# Nanobody substitutions against a HIT family protein

The target was a HIT family protein from Bdellovibrionota.

Target sequence: MNCPLCERSKNTAEGKYPFLIHEFKNSYLYLGEHQYYQGYCVLVTKDHYREMTDVPSPKREELFQEMMRAHEVIQKVFQPKKMNMCSLGNVVDHVHWHFFPRYESDPNFKNPPWLQMQHFDSAKVSPEKRDELIEILKNAFSSK

Starting nanobody, numbered sequentially along the chain: EVQLVESGGGLVQAGGSLRLSCVASGIGPNLPGSAWYRQPPGNERDWVATIIFKLIRYADSVKGRFTVSRDNAKNTLYLQMNSLEPEDTATYYCWDYKRAIWGQGTLVTVSS

Here is the predicted structure of the unmutated complex.
């Protein structure tokens, strides 16, 4: 009951979390609250699963397709040199994926994005930029 | 209703330069995310360049030769094309990510 991503999913369903880009059948795609790497997004399963291997078929396969679609759209919009996709969960064990677009001009481009995490709080996105990035990404889902 | 109108195309010899413009009409200055695409004769539309806020990206084939820029006060997106090659011959389109609309296109022909 203390899962912050379950709470986020509840707030999303009630229209109370303003970072939603796209609702898939089994997941929500959110704009990341910081934009140190522009285009940072998080995909969160609607239901709480600790591991992807706990998800029954056919939902597991549907989630894989949703994850791949999110990857494709973010990549098409931001045109990164490389996407970094991470599924960790050591702190919050609700299945989710981080998508970090990486650009060759990034500090420490060849290192994982987490080595720069001390800068993430100072890169919190303004409401105005948040809303513009969300609109851009929403429309990219419609054009495919 | 918003419309995008490209201009600045034409015939140019290889090695030459052109500057394309894309003017957005119908609303105030707000082009936070825009792109240039091009469609060579008989081919699909290819991505050329993107500008979203301060992020600027180029296709490998145009890096170092093309420069995208934006004047938000005029709702205008620019593409400066230098060192043009015959392979750059295409109809160039601007795209607005926020509204998901294309312009009508402007033809660029690069002769050898």
């Amino acid at each position: 009951m203390n899962c912050p991503l379950c709470e986020r999913s509840k707030n999303t369903a009630e229209g109370k979390y303003p970072f939603l880009i796209h609702e898939f059948k089994n997941s929500y795609l959110y704009l990341g609250e910081h934009q140190y790497y522009q285009g940072y997004c998080v995909l969160v399963t609607k239901d709480h699963y600790r591991e992807m291997t706990d998800v029954p078929s056919p939902k597991r396969e549907e989630l894989f397709q949703e994850m791949m679609r999110a990857h494709e759209v973010i990549q098409k919009v931001f045109q990164p040199k490389k996407m970094n996709m991470c599924s960790l969960g050591n702190v919050v064990d609700h299945v989710h994926w981080h998508f970090f677009p990486r650009y060759e001009s990034d500090p420490n481009f060849k290192n994982p994005p987490w080595l720069q995490m001390q800068h993430f709080d100072s890169a919190k996105v303004s409401p105005e930029k948040r809303d513009e990035l969300i609109e851009i990404l929403k429309n990219a889902f419609s054009s495919k | 209703e918003v419309q995008l109108v490209e201009s600045g195309g034409g015939l140019v010899q290889a090695g030459g330069s052109l500057r394309l413009s894309c003017v957005a009409s119908g609303i105030g200055p707000n082009l936070p995310g825009s792109a240039w695409y091009r469609q060579p004769p008989g081919n699909e539309r290819d991505w050329v360049a993107t500008i979203i806020f301060k992020l600027i990206r180029y296709a490998d084939s145009v890096k170092g030769r093309f420069t995208v820029s934006r004047d938000n006060a005029k709702n205008t997106l620019y593409l400066q094309m230098n060192s043009l090659e015959p392979e750059d011959t295409a109809t160039y389109y601007c795209w607005d990510y926020k509204r998901a609309i294309w312009g009508q296109g402007t033809l660029v022909t690069v002769s050898s």

All structures and binding effects were predicted from computer models of the interface, not measured.

## CDR loops facing target Glu132 and Val77

The first design changed binder Lys98 to Tyr in CDR3. The lysine had formed a salt bridge with target Glu132, touched Glu135 and made a backbone hydrogen bond to Asn139. The substitution was predicted to impair binding, so the starting nanobody remained the reference. The variant could not be placed reliably, and losing the charge pair may have mattered in this background.

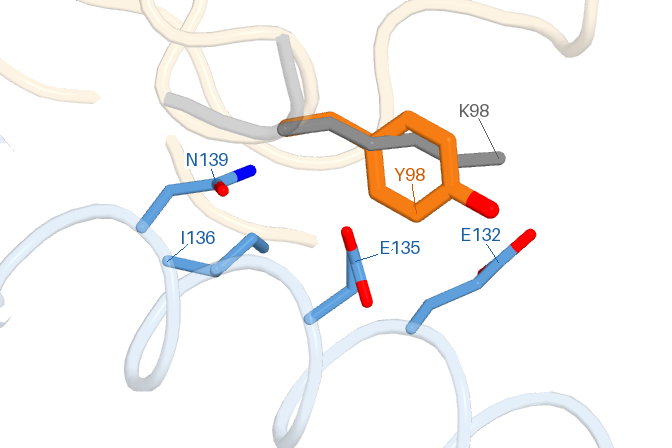
Binder Lys98 (gray) to Tyr (orange), with target Glu132, Glu135, Ile136 and Asn139 in blue. The close-ups each come from a single predicted structure, whose polar contacts are dashed; the text counts only contacts that most of the models share.

Next came Thr50 to Ile in CDR2, where the threonine had only grazed target Val77 and Gln79. This design was a poorer predicted binder. No dependable pose emerged, though a purely hydrophobic side chain may be ill suited to the polar groups nearby.

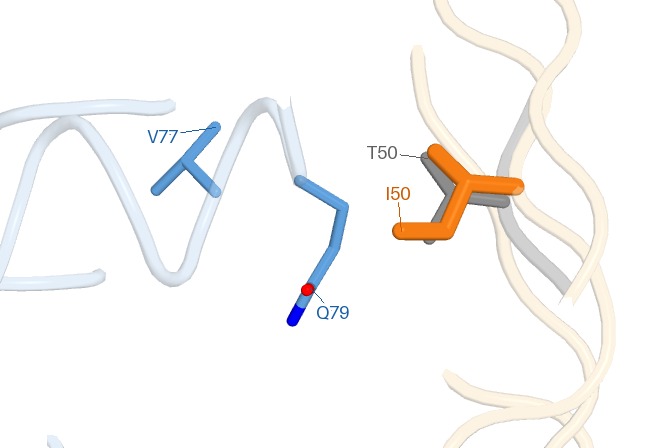
Binder Thr50 to Ile, beside target Val77 and Gln79.

Pro32 to Ile in CDR1 was paired with Arg99 to His in CDR3. The proline had rested against target Glu132, and the arginine had brushed Asn139. The pair was predicted to be helpful and entered the reference. Both new residues made much the same contacts, while binder Tyr97 lost its backbone hydrogen bond to target Asn139. The contacts did not explain the gain.

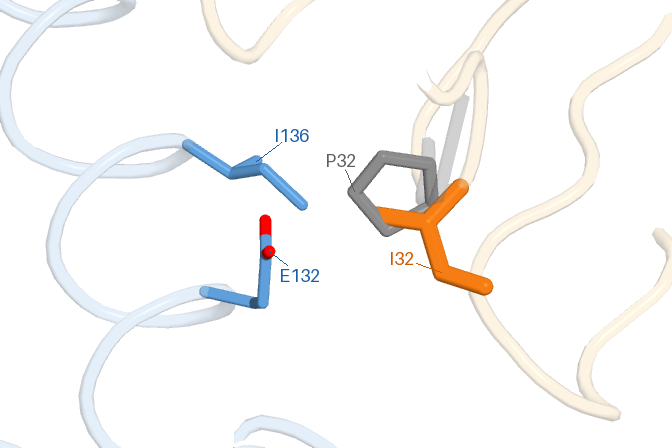
Binder Pro32 to Ile, with target Glu132 and Ile136.

Binder Lys98 to Gln replaced the lysine contacting target Glu132, Glu135 and Asn139 with a neutral amide. It was predicted to be harmful. Glutamine kept only the backbone bond to Asn139. Binder Tyr97 regained its own bond there, but binder Asn30 lost a hydrogen bond to target Glu132. Reduced contact with the acidic patch was the likely cost.

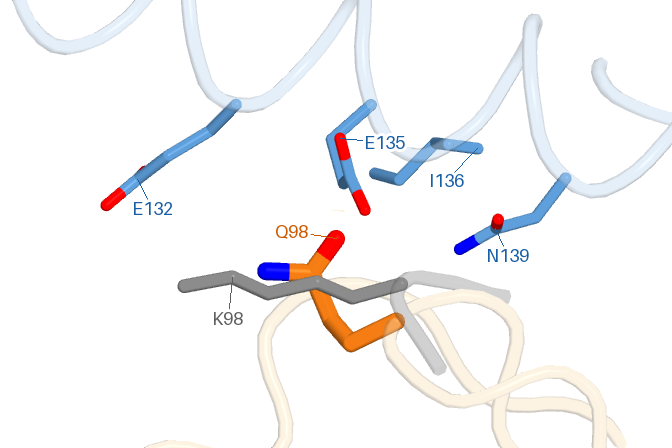
Binder Lys98 to Gln, near target Glu132, Glu135 and Asn139.

## The hydrophobic surface around target Phe78 and Leu133

One design combined binder Ile52 to Asp, Phe53 to Val and Tyr97 to Phe. On the target, the isoleucine had touched Val77 and Phe78 and made a backbone bond to Gln38, the phenylalanine had met Lys129, Glu132 and Leu133, and the tyrosine had covered Val77 and Ile136. Predicted binding was greatly impaired, and no reliable pose remained. Placing a charge against hydrophobic residues was a plausible cause, but the effects could not be separated.

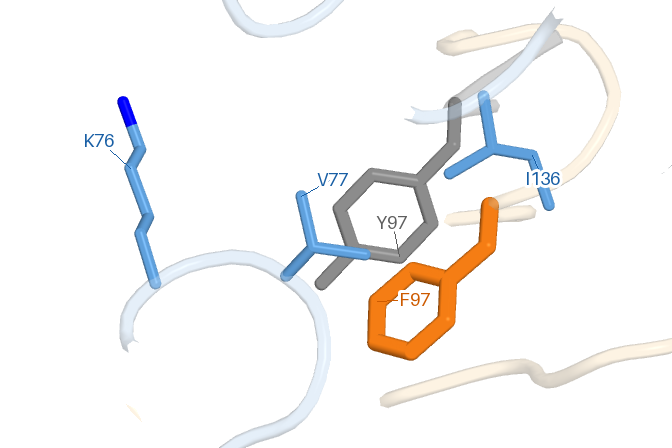
Binder Tyr97 to Phe, with target Lys76, Val77 and Ile136.

Binder Leu55 to Trp altered a CDR2 residue that lay against target Phe78 and Tyr103. The result was a much poorer predicted binder. Its placement was uncertain, perhaps because the bulky indole did not fit the space leucine had occupied.

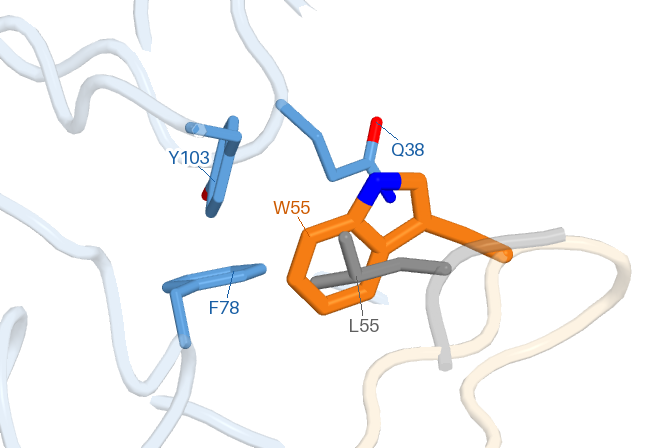
Binder Leu55 to Trp, beside target Gln38, Phe78 and Tyr103.

Binder Gly33 to Lys, Phe53 to Asn and Leu55 to Phe came together. The glycine had skimmed target Ile136, the phenylalanine had contacted Lys129, Glu132 and Leu133, and the leucine had met Phe78 and Tyr103. The set was predicted to be very harmful and gave no trustworthy pose. Crowding or the loss of the ring at position 53 could have contributed.

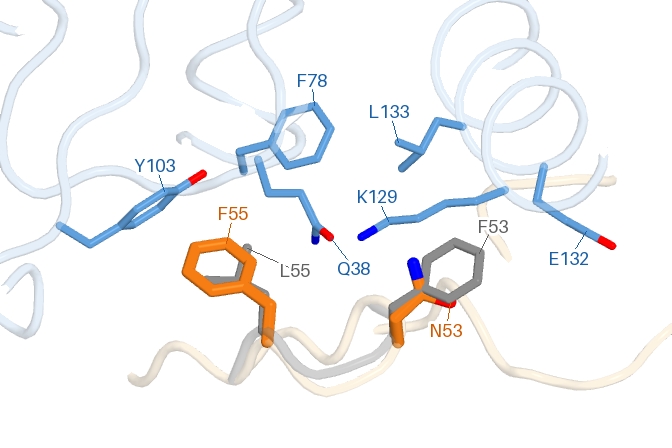
Binder Leu55 to Phe and Phe53 to Asn, laid onto the earlier pose near target Phe78, Tyr103, Lys129 and Leu133.

Binder Phe53 to Tyr added a hydroxyl to the ring lying against target Lys129, Glu132 and Leu133. This was predicted to impair binding. Tyrosine hydrogen-bonded to Glu132 but left Leu133. Binder Asn30 lost its bond to target Glu132, while binder Tyr97 regained its bond to target Asn139. The new polar contacts apparently did not repay the losses.

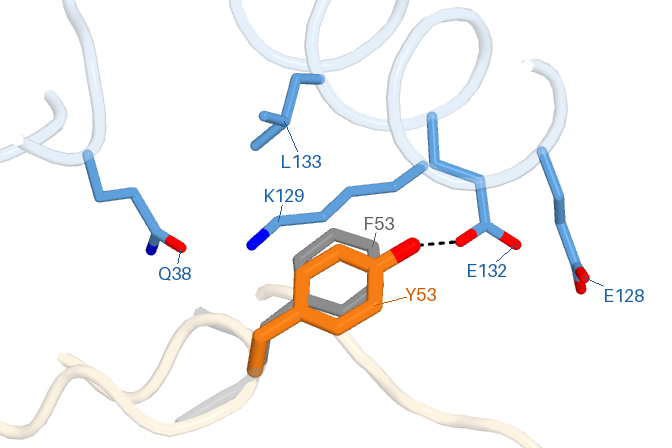
Binder Phe53 to Tyr, with target Lys129, Glu132 and Leu133.

## CDR1 and the loops facing target Tyr103 and Ile136

In CDR2, Arg57 to Gln replaced a residue that had touched target Gln79 and Tyr103, bonded to the Gln79 backbone and formed a salt bridge with Glu104. The design was a better predicted binder and became the reference. Glutamine stayed against Gln79 and Tyr103 without those polar bonds, while binder Ile52 and Leu55 gained contact with target Gln38. The shorter side chain may have let the loop settle more snugly.

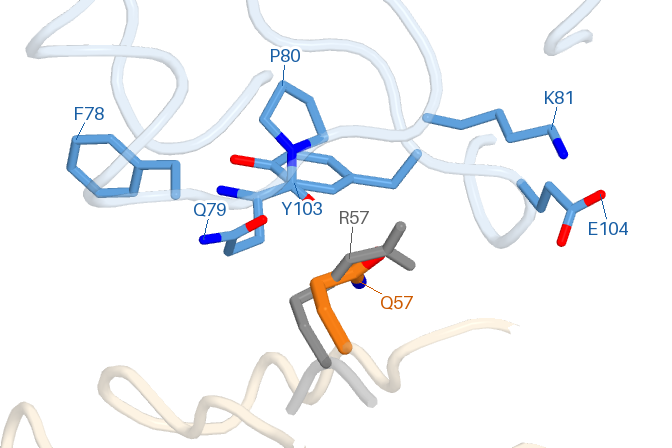
Binder Arg57 to Gln, near target Gln79, Tyr103 and Glu104.

CDR1 then received Asn30 to His and Ile32 to Gly. The asparagine had hydrogen-bonded to target Glu132, and the isoleucine had lightly touched Glu132 and Ile136. Together they were predicted to be harmful. Both new residues made only glancing contact, although binder Tyr97 recovered its bond to target Asn139. The missing Glu132 bond or a floppier loop could have been responsible.

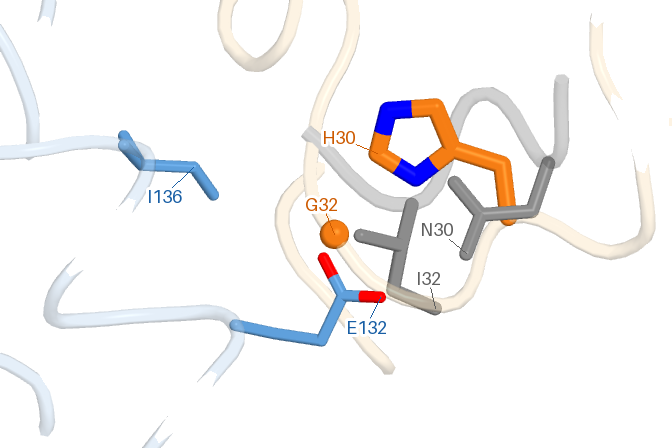
Binder Ile32 to Gly and Asn30 to His, with target Glu132 and Ile136.

Binder Leu55 to His accompanied Tyr97 to Asn. The leucine had contacted target Gln38 and Tyr103, while the tyrosine had covered Val77 and Ile136 and bonded to the Val77 backbone. This made a far poorer predicted binder, with no settled pose. The more polar replacements probably gave up hydrophobic packing, though neither was tested alone.

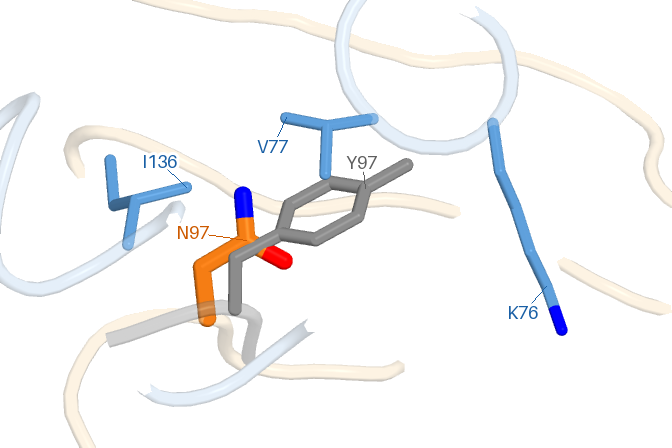
Binder Tyr97 to Asn, laid onto the earlier pose beside target Lys76, Val77 and Ile136.

Ser34 to Met changed a CDR1 residue with no consistent target contact. It was predicted to improve binding and was carried forward. Methionine made no lasting contact either, so the interface offered no explanation. An effect on the nanobody's own packing was possible.

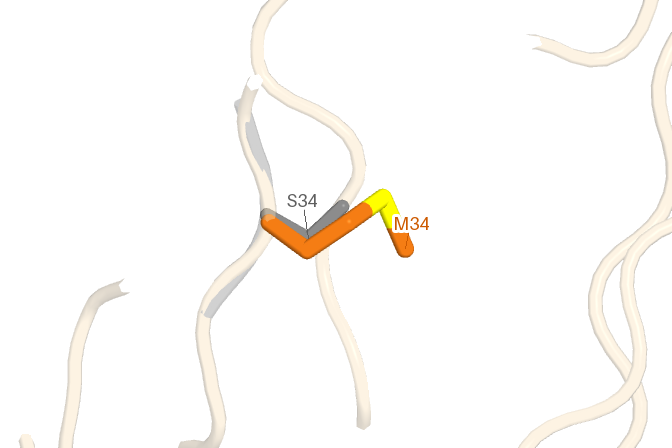
Binder Ser34 to Met, with no target residue close enough to draw.

## CDR2 and CDR3 across the target helices

Binder Lys54 to Ser, Tyr97 to His and His99 to Arg were combined. The lysine had made no regular contact, the tyrosine had engaged target Val77 and Ile136, and the histidine had grazed Asn139. The combination was predicted to be strongly harmful. The pose shifted: serine bonded to target Lys129 and Glu132, the new histidine met Tyr103, and arginine found no steady partner. Losing the tyrosine anchor may have allowed the move.

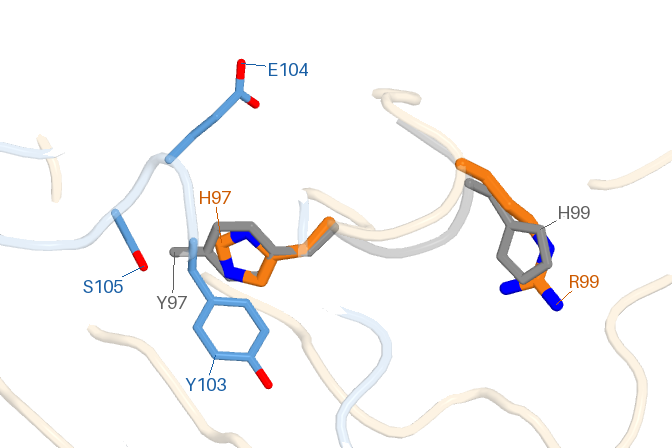
Binder Tyr97 to His and His99 to Arg, with the old binder laid onto the new pose near target Tyr103, Glu104 and Ser105.

Another design joined binder Thr50 to Gln, Lys54 to Glu and Lys98 to Tyr. The threonine had brushed target Val77 and Gln79, and position 54 had lacked a stable partner. Lys98 had held its salt bridge to target Glu132 and its contacts with Glu135 and Asn139. Predicted binding improved, and all three entered the reference.

Binder Gln50 hydrogen-bonded to the backbone of target Val77 and Phe78 and lay against Gln79, while binder Glu54 stayed unengaged. Binder Tyr98 spread over target Glu132, Glu135 and Ile136, keeping the Asn139 bond. Binder Gln57 traded packing against target Gln79 for a bond to its backbone, and binder Asn30 lost its bond to target Glu132. Since Lys98 to Tyr alone had been predicted to be harmful, context seemed important. The new backbone bonds may have steadied the pose, but no design isolated them.

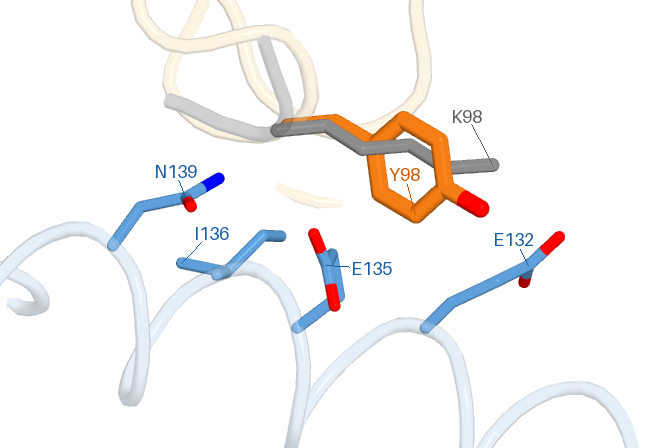
Binder Lys98 to Tyr, with target Glu132, Glu135, Ile136 and Asn139.

CDR2 next took Phe53 to Tyr, Leu55 to Thr and Gln57 to Leu. On the target, the phenylalanine had met Lys129, Glu132 and Leu133, the leucine Gln38 and Tyr103, and the glutamine Tyr103 and the Gln79 backbone. The design was a poorer predicted binder. Tyrosine and binder Asn30 bonded to target Glu132. Threonine bonded to target Gln38 but left Tyr103, and the new leucine touched Gln79 and Tyr103 without a hydrogen bond. Binder Ile52 also lost target Val77. These losses probably outweighed the added bonds.

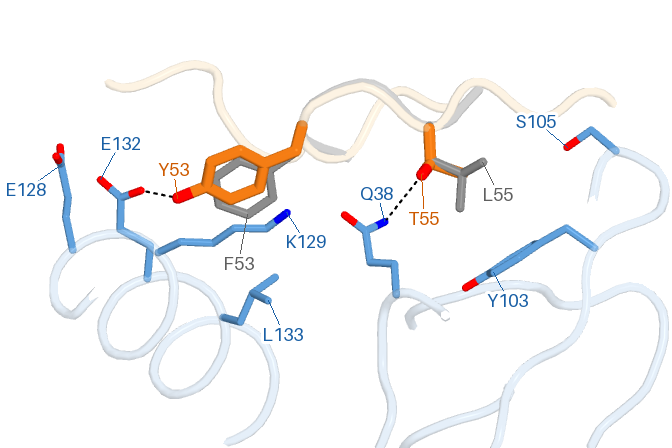
Binder Phe53 to Tyr and Leu55 to Thr, near target Gln38, Tyr103, Glu132 and Leu133.

In CDR3, Tyr97 to Leu came with Tyr98 to Phe and Ala100 to Ile. The first tyrosine had engaged target Val77 and Ile136, the second Glu132, Glu135 and Ile136, and all three residues had contacted Asn139. The set was predicted to impair binding severely. Phenylalanine and isoleucine preserved their predecessors' contacts, but leucine lost both the packing and the hydrogen bond with target Val77. That pointed to position 97 without proving it responsible.

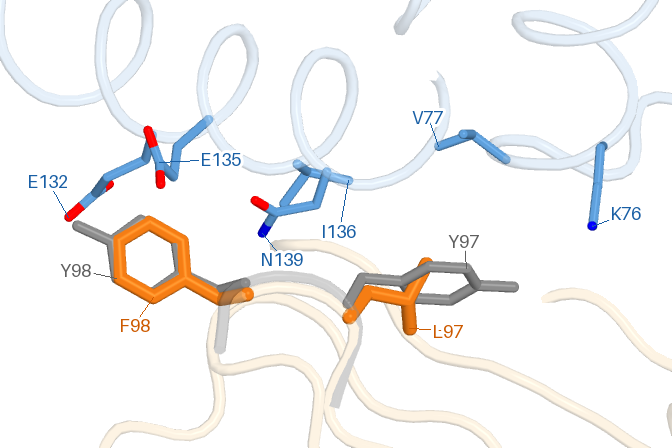
Binder Tyr98 to Phe and Tyr97 to Leu, with target Val77, Glu135, Ile136 and Asn139.

Binder Phe53 to Tyr was tried alone again, with the original ring still against target Lys129, Glu132 and Leu133. Here it was predicted to be harmless but no better, and the reference stood. Tyrosine bonded to Glu132 while keeping Leu133, and binder Asn30 gained a bond to target Glu132. Having the contacts that were lost earlier may explain the milder result.

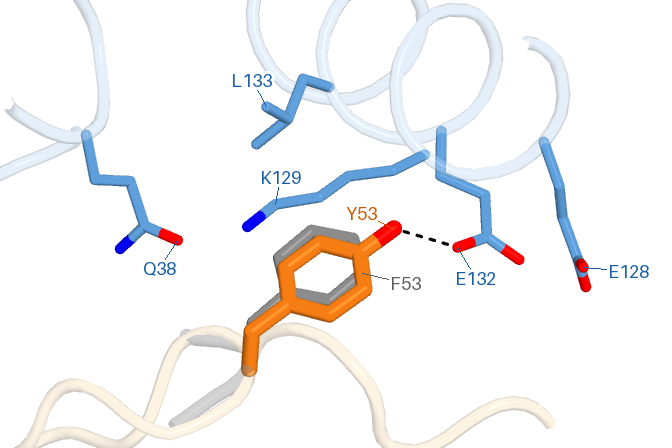
Binder Phe53 to Tyr, beside target Lys129, Glu132 and Leu133.

Binder Ile52 to Pro was paired with Tyr98 to Trp. The isoleucine had touched target Gln38, Val77 and Phe78, with a backbone bond to Gln38, and the tyrosine had contacted Glu132, Glu135, Ile136 and Asn139. A much poorer predicted binder resulted, and it could not be positioned with confidence. Proline, which lacks a backbone NH, may have disrupted CDR2, or tryptophan may have crowded the target helix.

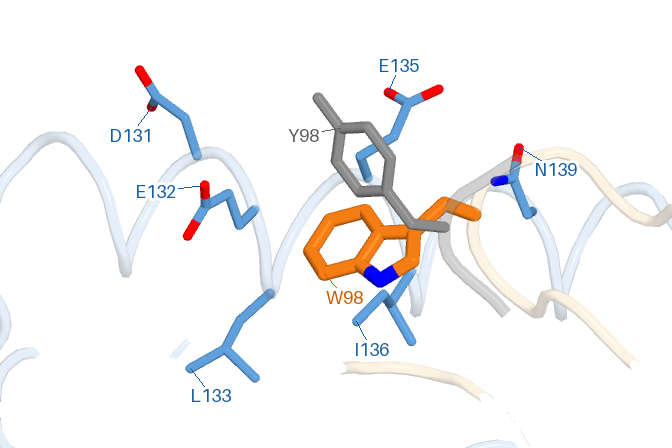
Binder Tyr98 to Trp, laid onto the earlier pose near target Glu132, Glu135, Ile136 and Asn139.

## The whole interface

The best design carried Pro32 to Ile, Ser34 to Met, Thr50 to Gln, Lys54 to Glu, Arg57 to Gln, Lys98 to Tyr and Arg99 to His. It was a far better predicted binder than the starting nanobody, with a confidently modelled interface.

Final sequence: EVQLVESGGGLVQAGGSLRLSCVASGIGPNLIGMAWYRQPPGNERDWVAQIIFELIQYADSVKGRFTVSRDNAKNTLYLQMNSLEPEDTATYYCWDYYHAIWGQGTLVTVSS

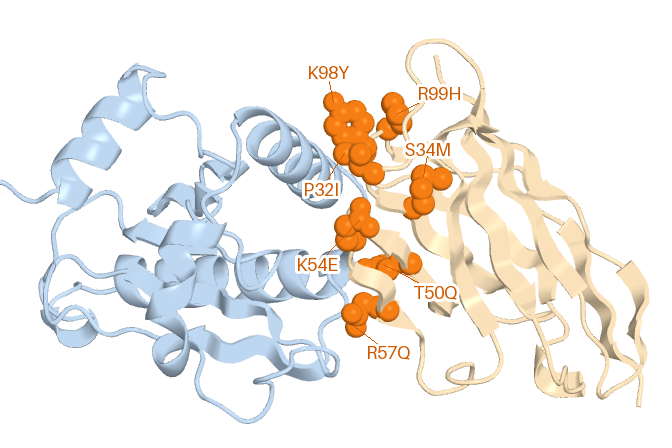
The final complex, with the target pale blue, the binder pale orange and side chains that differ from the start as orange spheres.

The predictions favored a hydrophobic center on the binder: Ile52 against target Val77 and Phe78, an aromatic ring at 53 reaching target Leu133, and a leucine-sized residue at 55 beside target Gln38 and Tyr103. Binder Tyr97 bridged target Val77 and Ile136, and every design that replaced it fared much worse, though always with other substitutions present.

Around that center, they favored glutamines at binder positions 50 and 57, bonding to the target backbone from Val77 to Gln79. In that setting, binder Tyr98 suited the target helix bearing Glu132 and Ile136, while the CDR3 backbone held target Asn139. Framework Trp47 and Lys63, never varied, met target Gln79 and Glu104 respectively.

The predictions disfavored tryptophan at binder position 55, isoleucine at 50 and glutamine at 98, along with combinations that put aspartate or proline at 52, small residues at 53 or polar ones at 55. Extra hydrogen bonds brought no predicted gain when hydrophobic contact at the center was lost.